User: The target is an endonuclease domain-containing protein from Microbacteriaceae, possibly just one domain of it.

Target sequence: MSVRGRAPRLAGIHGHQIADSLARVVTHPEHGLRVADPATTWAMLGGMLRHPYDLVAAGDAIVRTPRIPGPTPRIERDAWGTVAELDVALRAGRRRGAAALRDALRRIRAGSASRMETWVRLIIVDAGLPEPVIDHDVFDGRGRFVGCVDLAYPHLRIAIEYEGDQHRTDPRQWQRDIEKHEALADLGWRVIRVSRDHVFSDPESISRRVRAAIAAQR

Starting minibinder: MTLEELLKELAEEFKKQMIAFVYQLFGDELGSGDADEEFKEILEEIESEEFMKEIEEEVERLMEEQ

A model of the two together, with the target as the first chain:
């Protein structure tokens, strides 16, 4: 019996459905009470998420406005909250990990689509490198949409892309990634691809590769 | 229903939403071994009686502000 293979049971909640339920107002029939919100959830996780990067990633997930990139980008939904709401929740009571939450609040940015994209950004910044642009759309010289990249230095044509396990095991996603990266290369972009193993086992390889790319593209 | 029963229902709903959020936060890294042990420790803490008291106190505060 494997303890690691067991996902928690969430009655009536799946990962996709969570986006719709996090801002749900639980209403008493007689009084109309609102009791759960994402910013309060974030503030209560301050003593619980062990790595400071994960406090930033949780905040990034809350302030993100999911969108469909393309020649005419569209918003899929509003963000669950704002940095101002996170600040209010942090201050609303005694918080375990208040110092860590306060530090994370300054580093929360809109646009990161996943925990690992946040980690890659923070690794780069903590290595003393310039903060990259998040969620950057690339167009060719004729105005045609080429692709969206996780992190970029557009003025240097450098992209940093986190590639999770689904990128390695889904043949259709793998093919789309090849085509996007070939198109970016044709436009003179350098694409730095980052795996989960880089993030957890060798984060200095990420910063070393980004630093080398910046130096080469001056 | 009584106010105490309402409080407990709201606190339980808040707990469920918090668990779902943490699951989504770690979701793509679960099963890899890198996040699985931390995730299980977090869920155990969220489901503990000690943390349930924190959730109940937070729900009470939010109810009083409304």
């Amino acid at each position: 019996m494997s303890v690691r293979g067991r996902a928690p049971r969430l009655a009536g909640i799946h990962g996709h459905q969570i986006a719709d339920s996090l801002a749900r107002v639980v209403t008493h029939p007689e009084h109309g009470l609102r009791v759960a919100d994402p910013a309060t959830t974030w503030a209560m996780l301050g003593g619980m998420l062990r790595h400071p990067y994960d406090l930033v990633a949780a905040g990034d997930a809350i302030v993100r406005t999911p969108r469909i990139p393309g020649p005419t980008p569209r918003i899929e939904r509003d963000a669950w909250g704002t940095v101002a709401e996170l600040d209010v929740a942090l201050r609303a009571g005694r918080r375990r990990g208040a110092a860590a939450l306060r530090d994370a609040l300054r580093r929360i940015r809109a646009g990161s689509a996943s925990r690992m994209e946040t980690w890659v950004r923070l690794i780069i910044v903590d290595a003393g490198l310039p903060e990259p642009v998040i969620d950057h759309d690339v167009f060719d010289g004729r105005g045609r949409f080429v692709g969206c990249v996780d992190l970029a230095y557009p003025h240097l044509r450098i992209a940093i892309e986190y590639e999770g396990d689904q990128h390695r095991t889904d043949p259709r996603q793998w093919q789309r990634d090849i085509e996007k990266h070939e198109a970016l290369a044709d436009l003179g972009w350098r694409v730095i691809r980052v795996s989960r193993d880089h993030v957890f086992s060798d984060p200095e390889s990420i910063s070393r590769r980004v630093r080398a790319a910046i130096a080469a593209q001056r | 229903m009584t106010l105490e029963e309402l409080l407990k229902e709201l606190a339980e709903e808040f707990k469920k939403q918090m668990i779902a959020f943490v699951y989504q936060l770690f979701g793509d890294e679960l099963g890899s071994g890198d996040a699985d042990e931390e995730f299980k420790e977090i869920l155990e803490e969220i489901e503990s009686e000690e943390f349930m008291k924190e959730i109940e106190e937070e729900v009470e505060r939010l109810m009083e502000e409304q």

Advisor: All the structures and binding outcomes here are computed predictions, not measurements.

User: The first mutant is F26Y. In helix 1 of the binder, F26 rests against target L49 and R115. Would I regret ordering it?

Advisor: Not really; predicted binding is about the same. The binder shifts, and tyrosine keeps R115 but trades L49 for a hydrogen bond to target D54. The polar gain may offset the lost hydrophobic contact. The starting design remains the parent.

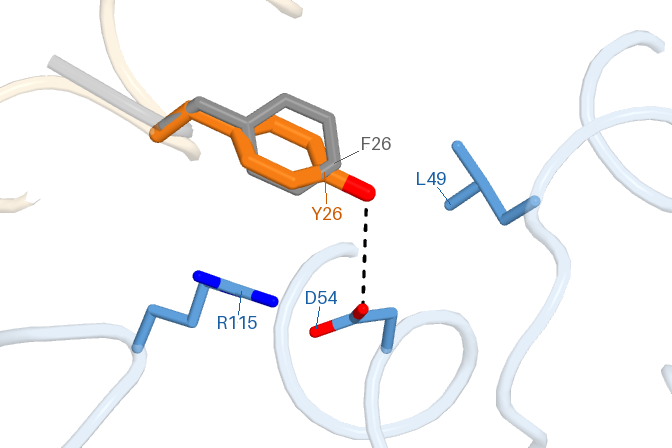
F26Y beside target L49, D54 and R115, with the old side chain gray, the new one orange and target residues blue. Dashes in these pictures mark polar contacts in a single prediction; the description keeps to bonds found in a majority of the models.

User: Binder G27, also in helix 1, has no steady target contact. How does G27K compare with the parent?

Advisor: It is predicted to bind better and becomes the parent. The lysine makes no steady contact either, but the binder repositions, bringing its L6 against target H31 and its E9 into a hydrogen bond with target H28. Lysine favors a helix more than glycine does, so the benefit may be indirect.

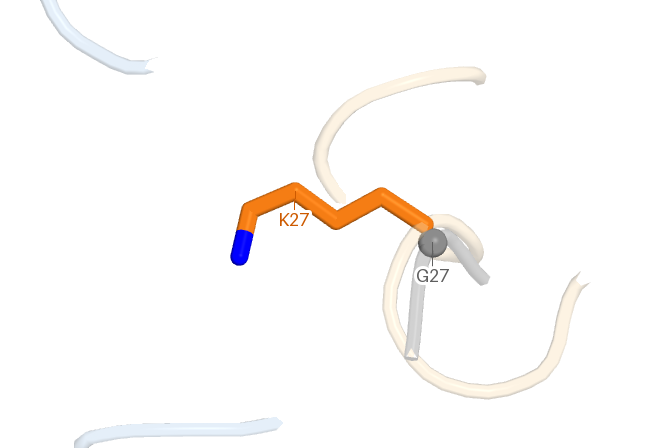
G27K, with no target residue near enough to be drawn.

User: The binder's C-terminal Q66 touches target L33 and R34 and hydrogen-bonds to the R34 backbone. Does Q66L impair binding?

Advisor: No, binding is preserved in the prediction. Leucine keeps only L33, suggesting that the bond at this chain end adds little. The parent keeps Q66.

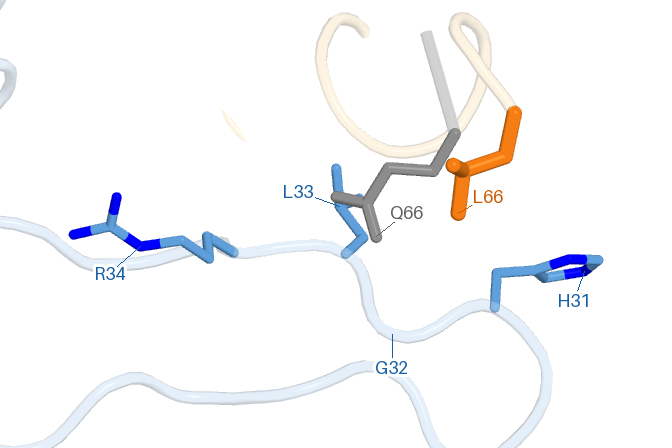
Q66L near target H31, G32, L33 and R34.

User: Binder loop residue D34 grazes target R50. In helix 3, I55 grazes target M44 and L62 lies against target V35. Any benefit from D34Y/I55L/L62Q?

Advisor: Yes, a predicted benefit, and all three swaps join the parent. Y34 lies against target R196, D197 and F200, hydrogen-bonding to D197 and S201. L55 settles onto M44, while Q62 keeps V35 and adds a hydrogen bond to target T40. Each plausibly fits its surroundings better, but because they arrive together, none can take the credit alone.

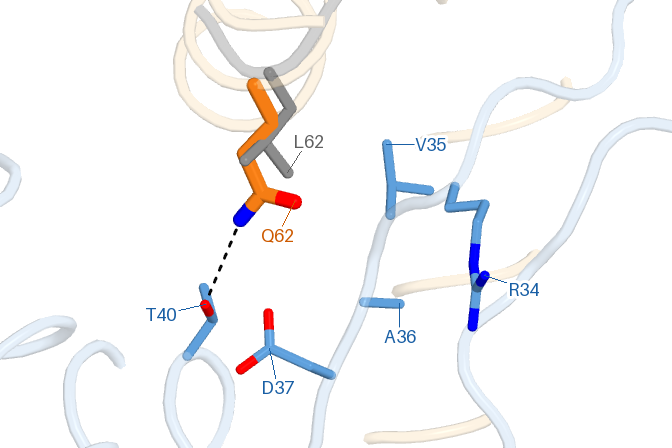
L62Q among target R34, V35, A36, D37 and T40.

User: E54, in the binder's helix 3, forms a salt bridge with target R96. Would I regret E54Y?

Advisor: Not really; modelled binding is comparable. Tyrosine leans on target M44 and R96 and hydrogen-bonds to the R96 backbone, while a few contacts fade elsewhere, including binder F51 with M44. The salt bridge seems replaceable, and the parent stands.

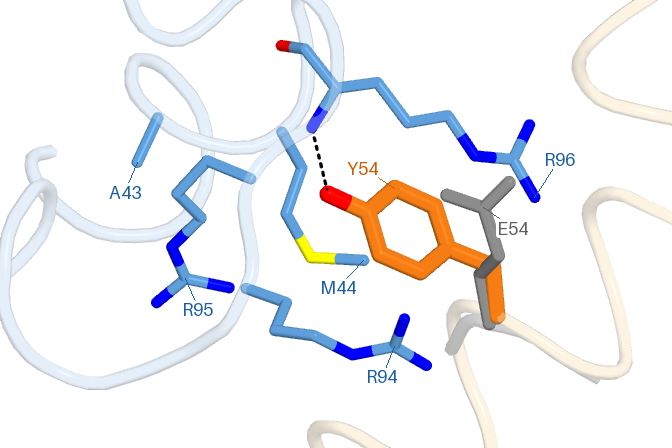
E54Y near target M44, R95 and R96.

User: Binder E44, in helix 2, has no lasting contact with the target. How does E44F compare?

Advisor: It is expected to bind comparably, so it is not kept. The ring finds no steady partner, though neighboring binder L43 now touches target L10. A hydrophobic side chain probably offers little without a surface to cover.

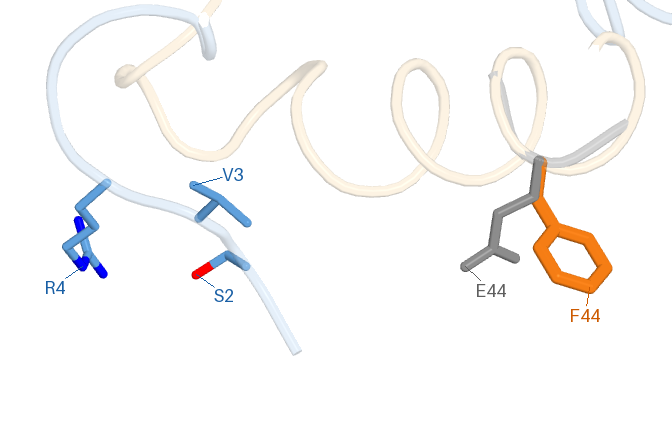
E44F with target S2, V3 and R4.

User: Binder E13 touches target V26, and binder E54 pairs with target R96. Binder E38 contacts target R50 and hydrogen-bonds to its backbone, but sits near the like-charged target D54. Is binding impaired by E13L/E38A/E54T?

Advisor: No, it is predicted to hold. L13 keeps V26, A38 loses its contacts, and T54 only brushes target M44. Either these polar interactions matter little, or relief from charge repulsion offsets their loss. The parent is unchanged.

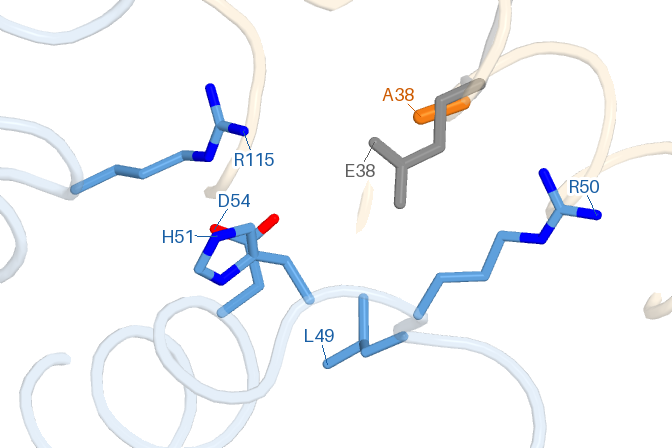
E38A near target R50, H51, D54 and R115.

User: S32, in the binder's loop, sits against target R196. Any benefit from S32T?

Advisor: Neither benefit nor harm is predicted. Threonine keeps that contact, although the backbone of binder D28 loses its hydrogen bond to R196. The extra methyl group apparently adds nothing useful, so S32 stays.

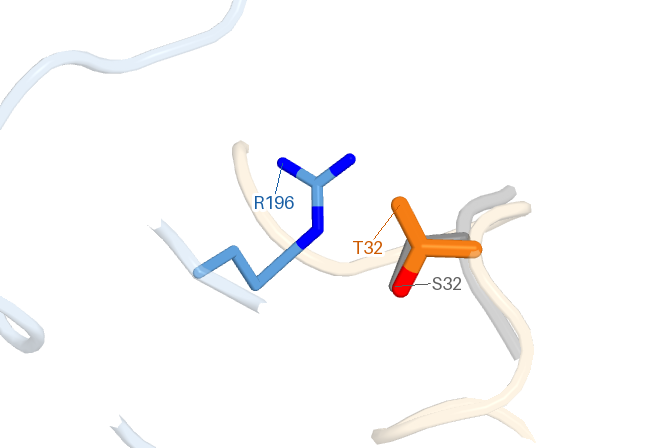
S32T beside target R196.

User: L25, in the binder's helix 1, nestles among target L49, A57, A58 and R115. Is L25V a swap I'd regret?

Advisor: Not really; computed binding is about level with the parent, which stays. The shorter valine reaches only A58. A smaller hydrophobic residue seems sufficient here, perhaps because the neighboring aromatic rings still hold the helix in place.

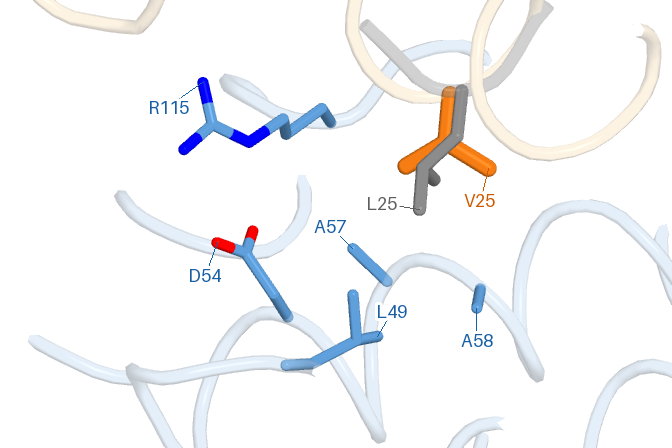
L25V among target L49, D54, A57, A58 and R115.

User: Binder F14 covers target A36, T40, T41 and M44. Binder Y34 engages target R196, D197, F200 and S201, and binder E41 forms a salt bridge with target R50. How does F14W/Y34I/E41W compare?

Advisor: It binds comparably in the model and is not carried forward. The binder sits a little differently, with W14 covering much the same patch and hydrogen-bonding to T41. I34 merely skims F200, and W41 lies on target M48 and R50. Position 14 appears to have room for a larger ring, though gains and losses could be cancelling.

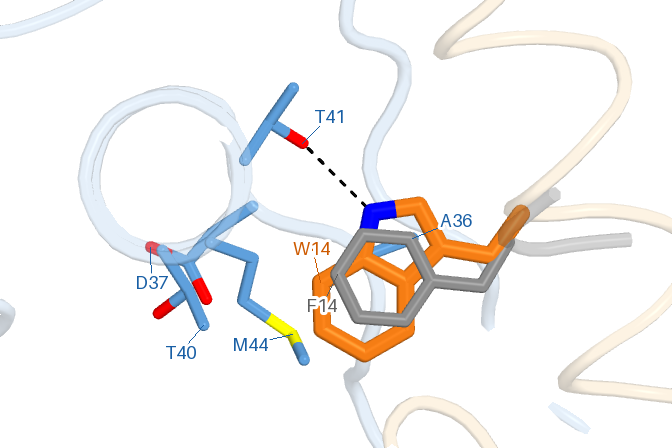
F14W against target A36, D37, T40, T41 and M44.

User: Along helix 1, binder F14 covers that same patch, F21 sits among target L22, T41, L45, A58 and I62, and L25 meets target L49, A57, A58 and R115. Is binding impaired by F14Y/F21D/L25E?

Advisor: Yes, predicted binding is far worse, and the mutant is dropped. The model cannot place it on the target with confidence, so there are no new contacts to read. A likely cause is the cost of burying negative charges against a largely hydrophobic surface, though the swaps cannot be judged separately.

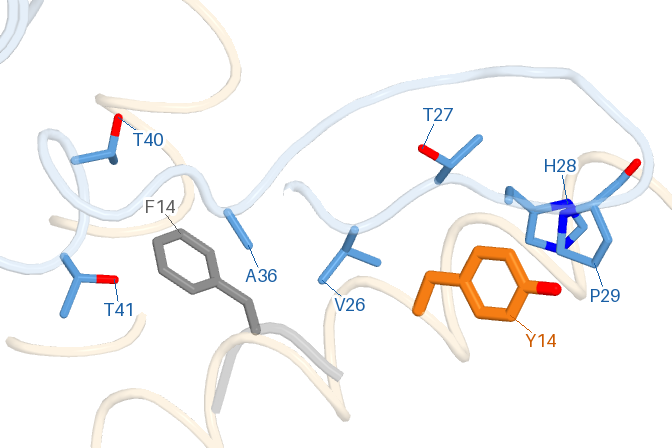
F14Y, with the mutant laid onto the parent's pose, near target V26, H28, A36, T40 and T41.

User: Binder Y23 touches target L10, I13 and I18, Y34 holds its patch around target D197, and binder E44 has no steady partner. Any benefit from Y23K/Y34E/E44D?

Advisor: No benefit and no harm in the prediction, so the parent stays. None of the new side chains makes a steady contact, and binder D28 and E29 lose touch with target R196. Both tyrosines therefore look dispensable, which cautions against crediting Y34 alone for the earlier gain.

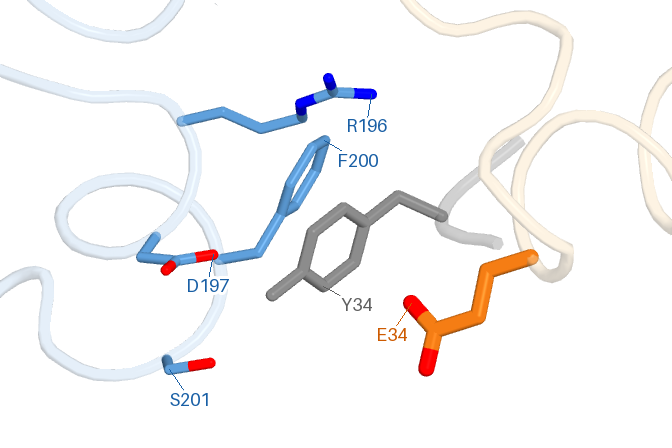
Y34E near target R196, D197, F200 and S201.

User: The binder's L10, in helix 1, rests on target H28 and V35. Would I regret L10A?

Advisor: Not really; binding is expected to stay about the same. Alanine only just reaches V35, so this end of the helix probably tolerates a smaller side chain. The parent keeps its leucine.

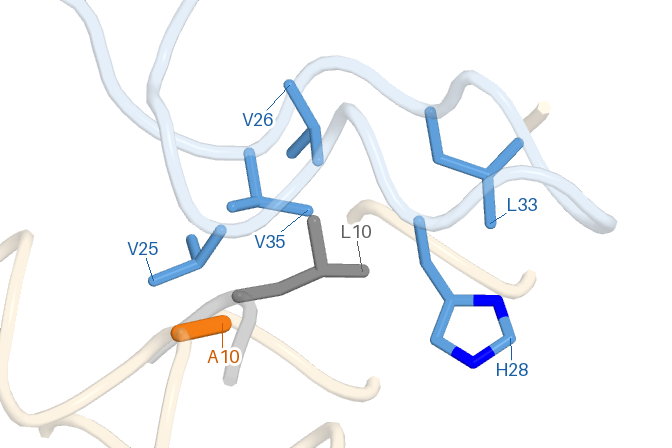
L10A near target V26, H28, L33 and V35.

User: Back to binder E54 and its salt bridge with target R96. How does E54D compare with the parent?

Advisor: Its predicted binding is comparable, and it is not adopted. The shorter aspartate still pairs with R96. Since tyrosine and threonine also appear in mutants that hold level, the position seems permissive.

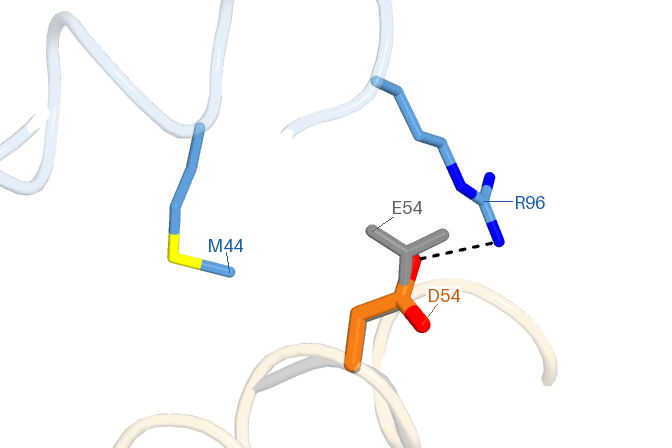
E54D beside target M44 and R96.

User: Binder E13 touches target V26, L25 contacts target L49, A57, A58 and R115, and F26 rests on L49 and R115. Does E13D/L25M/F26A impair binding?

Advisor: Yes, modelled binding is far worse, and the parent stays. D13 and A26 make no steady contact, while M25 touches target L49, D54 and A58. Binder F39 and I42 now meet R115 and L49 respectively, apparently without making up the loss. Removing the ring at 26 is a plausible cause, since tyrosine is tolerated there and position 25 accepts valine. No mutant isolates F26A, however, so the other swaps may contribute.

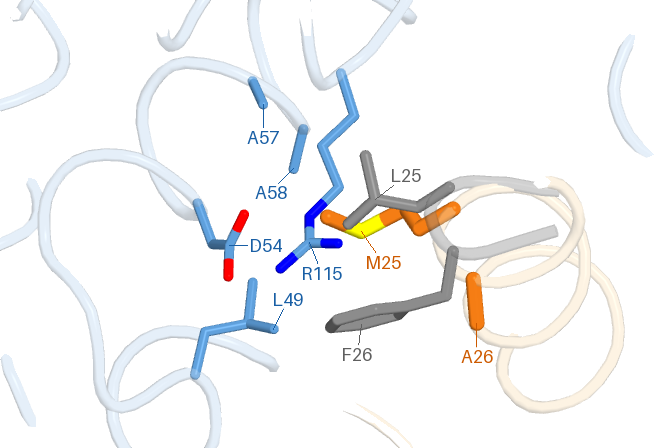
L25M/F26A among target L49, D54, A57, A58 and R115.

User: Binder S32 lies against target R196. Any benefit from S32D?

Advisor: None is predicted, and no harm either. Aspartate forms a salt bridge with R196 but also approaches the negative target D165, and binder Y34 loses its hydrogen bond to target S201. These effects may cancel, and the swap is not kept.

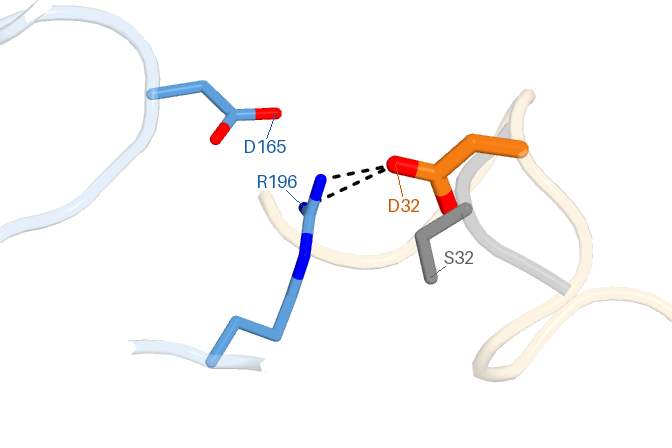
S32D with target D165 and R196.

User: K40, in the binder's helix 2, makes no steady target contact. Is K40R something I'd regret?

Advisor: Not really; predicted binding is essentially unchanged. Arginine keeps the charge and likewise finds no lasting partner, so a neutral result makes sense. The parent keeps K40.

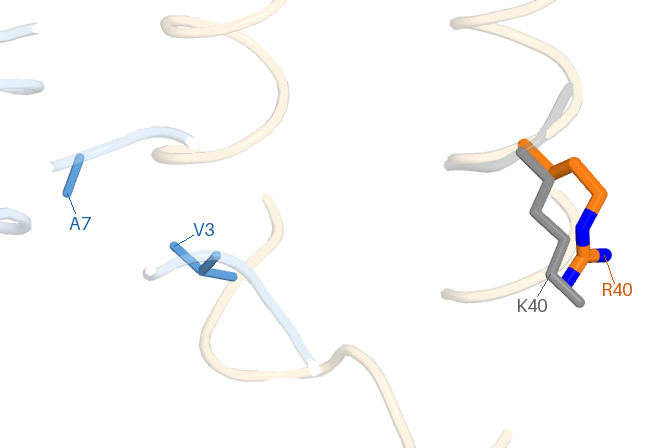
K40R with target V3 and A7.

User: Which design is best overall, and what does this target want from a binder?

Advisor: The best is the parent carrying G27K/D34Y/I55L/L62Q. It is predicted to bind better than the starting design, with a confidently modelled interface.

Final sequence: MTLEELLKELAEEFKKQMIAFVYQLFKDELGSGYADEEFKEILEEIESEEFMKELEEEVERQMEEQ

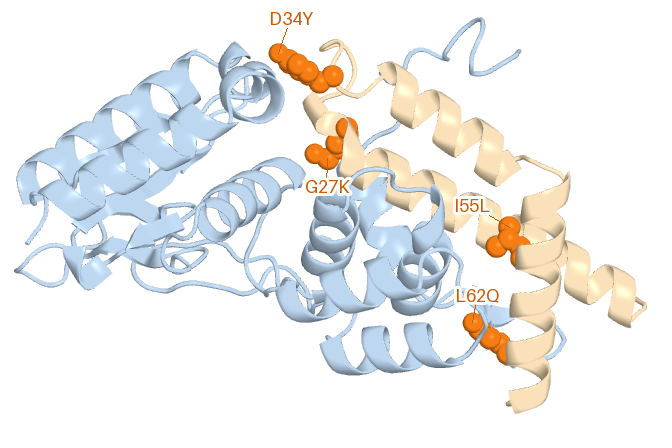
The whole final complex, with the target pale blue, the binder pale orange and side chains that differ from the start as orange spheres.

The predictions favor a hydrophobic face on the binder's helix 1, where F14, M18, F21, L25 and F26 cover target T41, M44, L45, L49, A58 and their neighbors. Position 14 appears to accept phenylalanine or tryptophan, 25 leucine or valine, and 26 phenylalanine or tyrosine. M18 and F21 are never changed alone, so their importance is inferred mainly from their contacts.

The predictions also favor lysine over glycine at binder position 27, possibly for helix stability, and the combination of Y34, L55 and Q62, although Y34 seems replaceable. Binder positions 32, 40, 44, 54 and 66 tolerate the swaps tried, and adding a salt bridge or hydrogen bond does not reliably improve predicted binding.

The changes to avoid are acidic residues at binder positions 21 and 25 and loss of the aromatic ring at 26. Both warnings come from combined swaps, but both point to keeping the middle of helix 1 hydrophobic and well filled.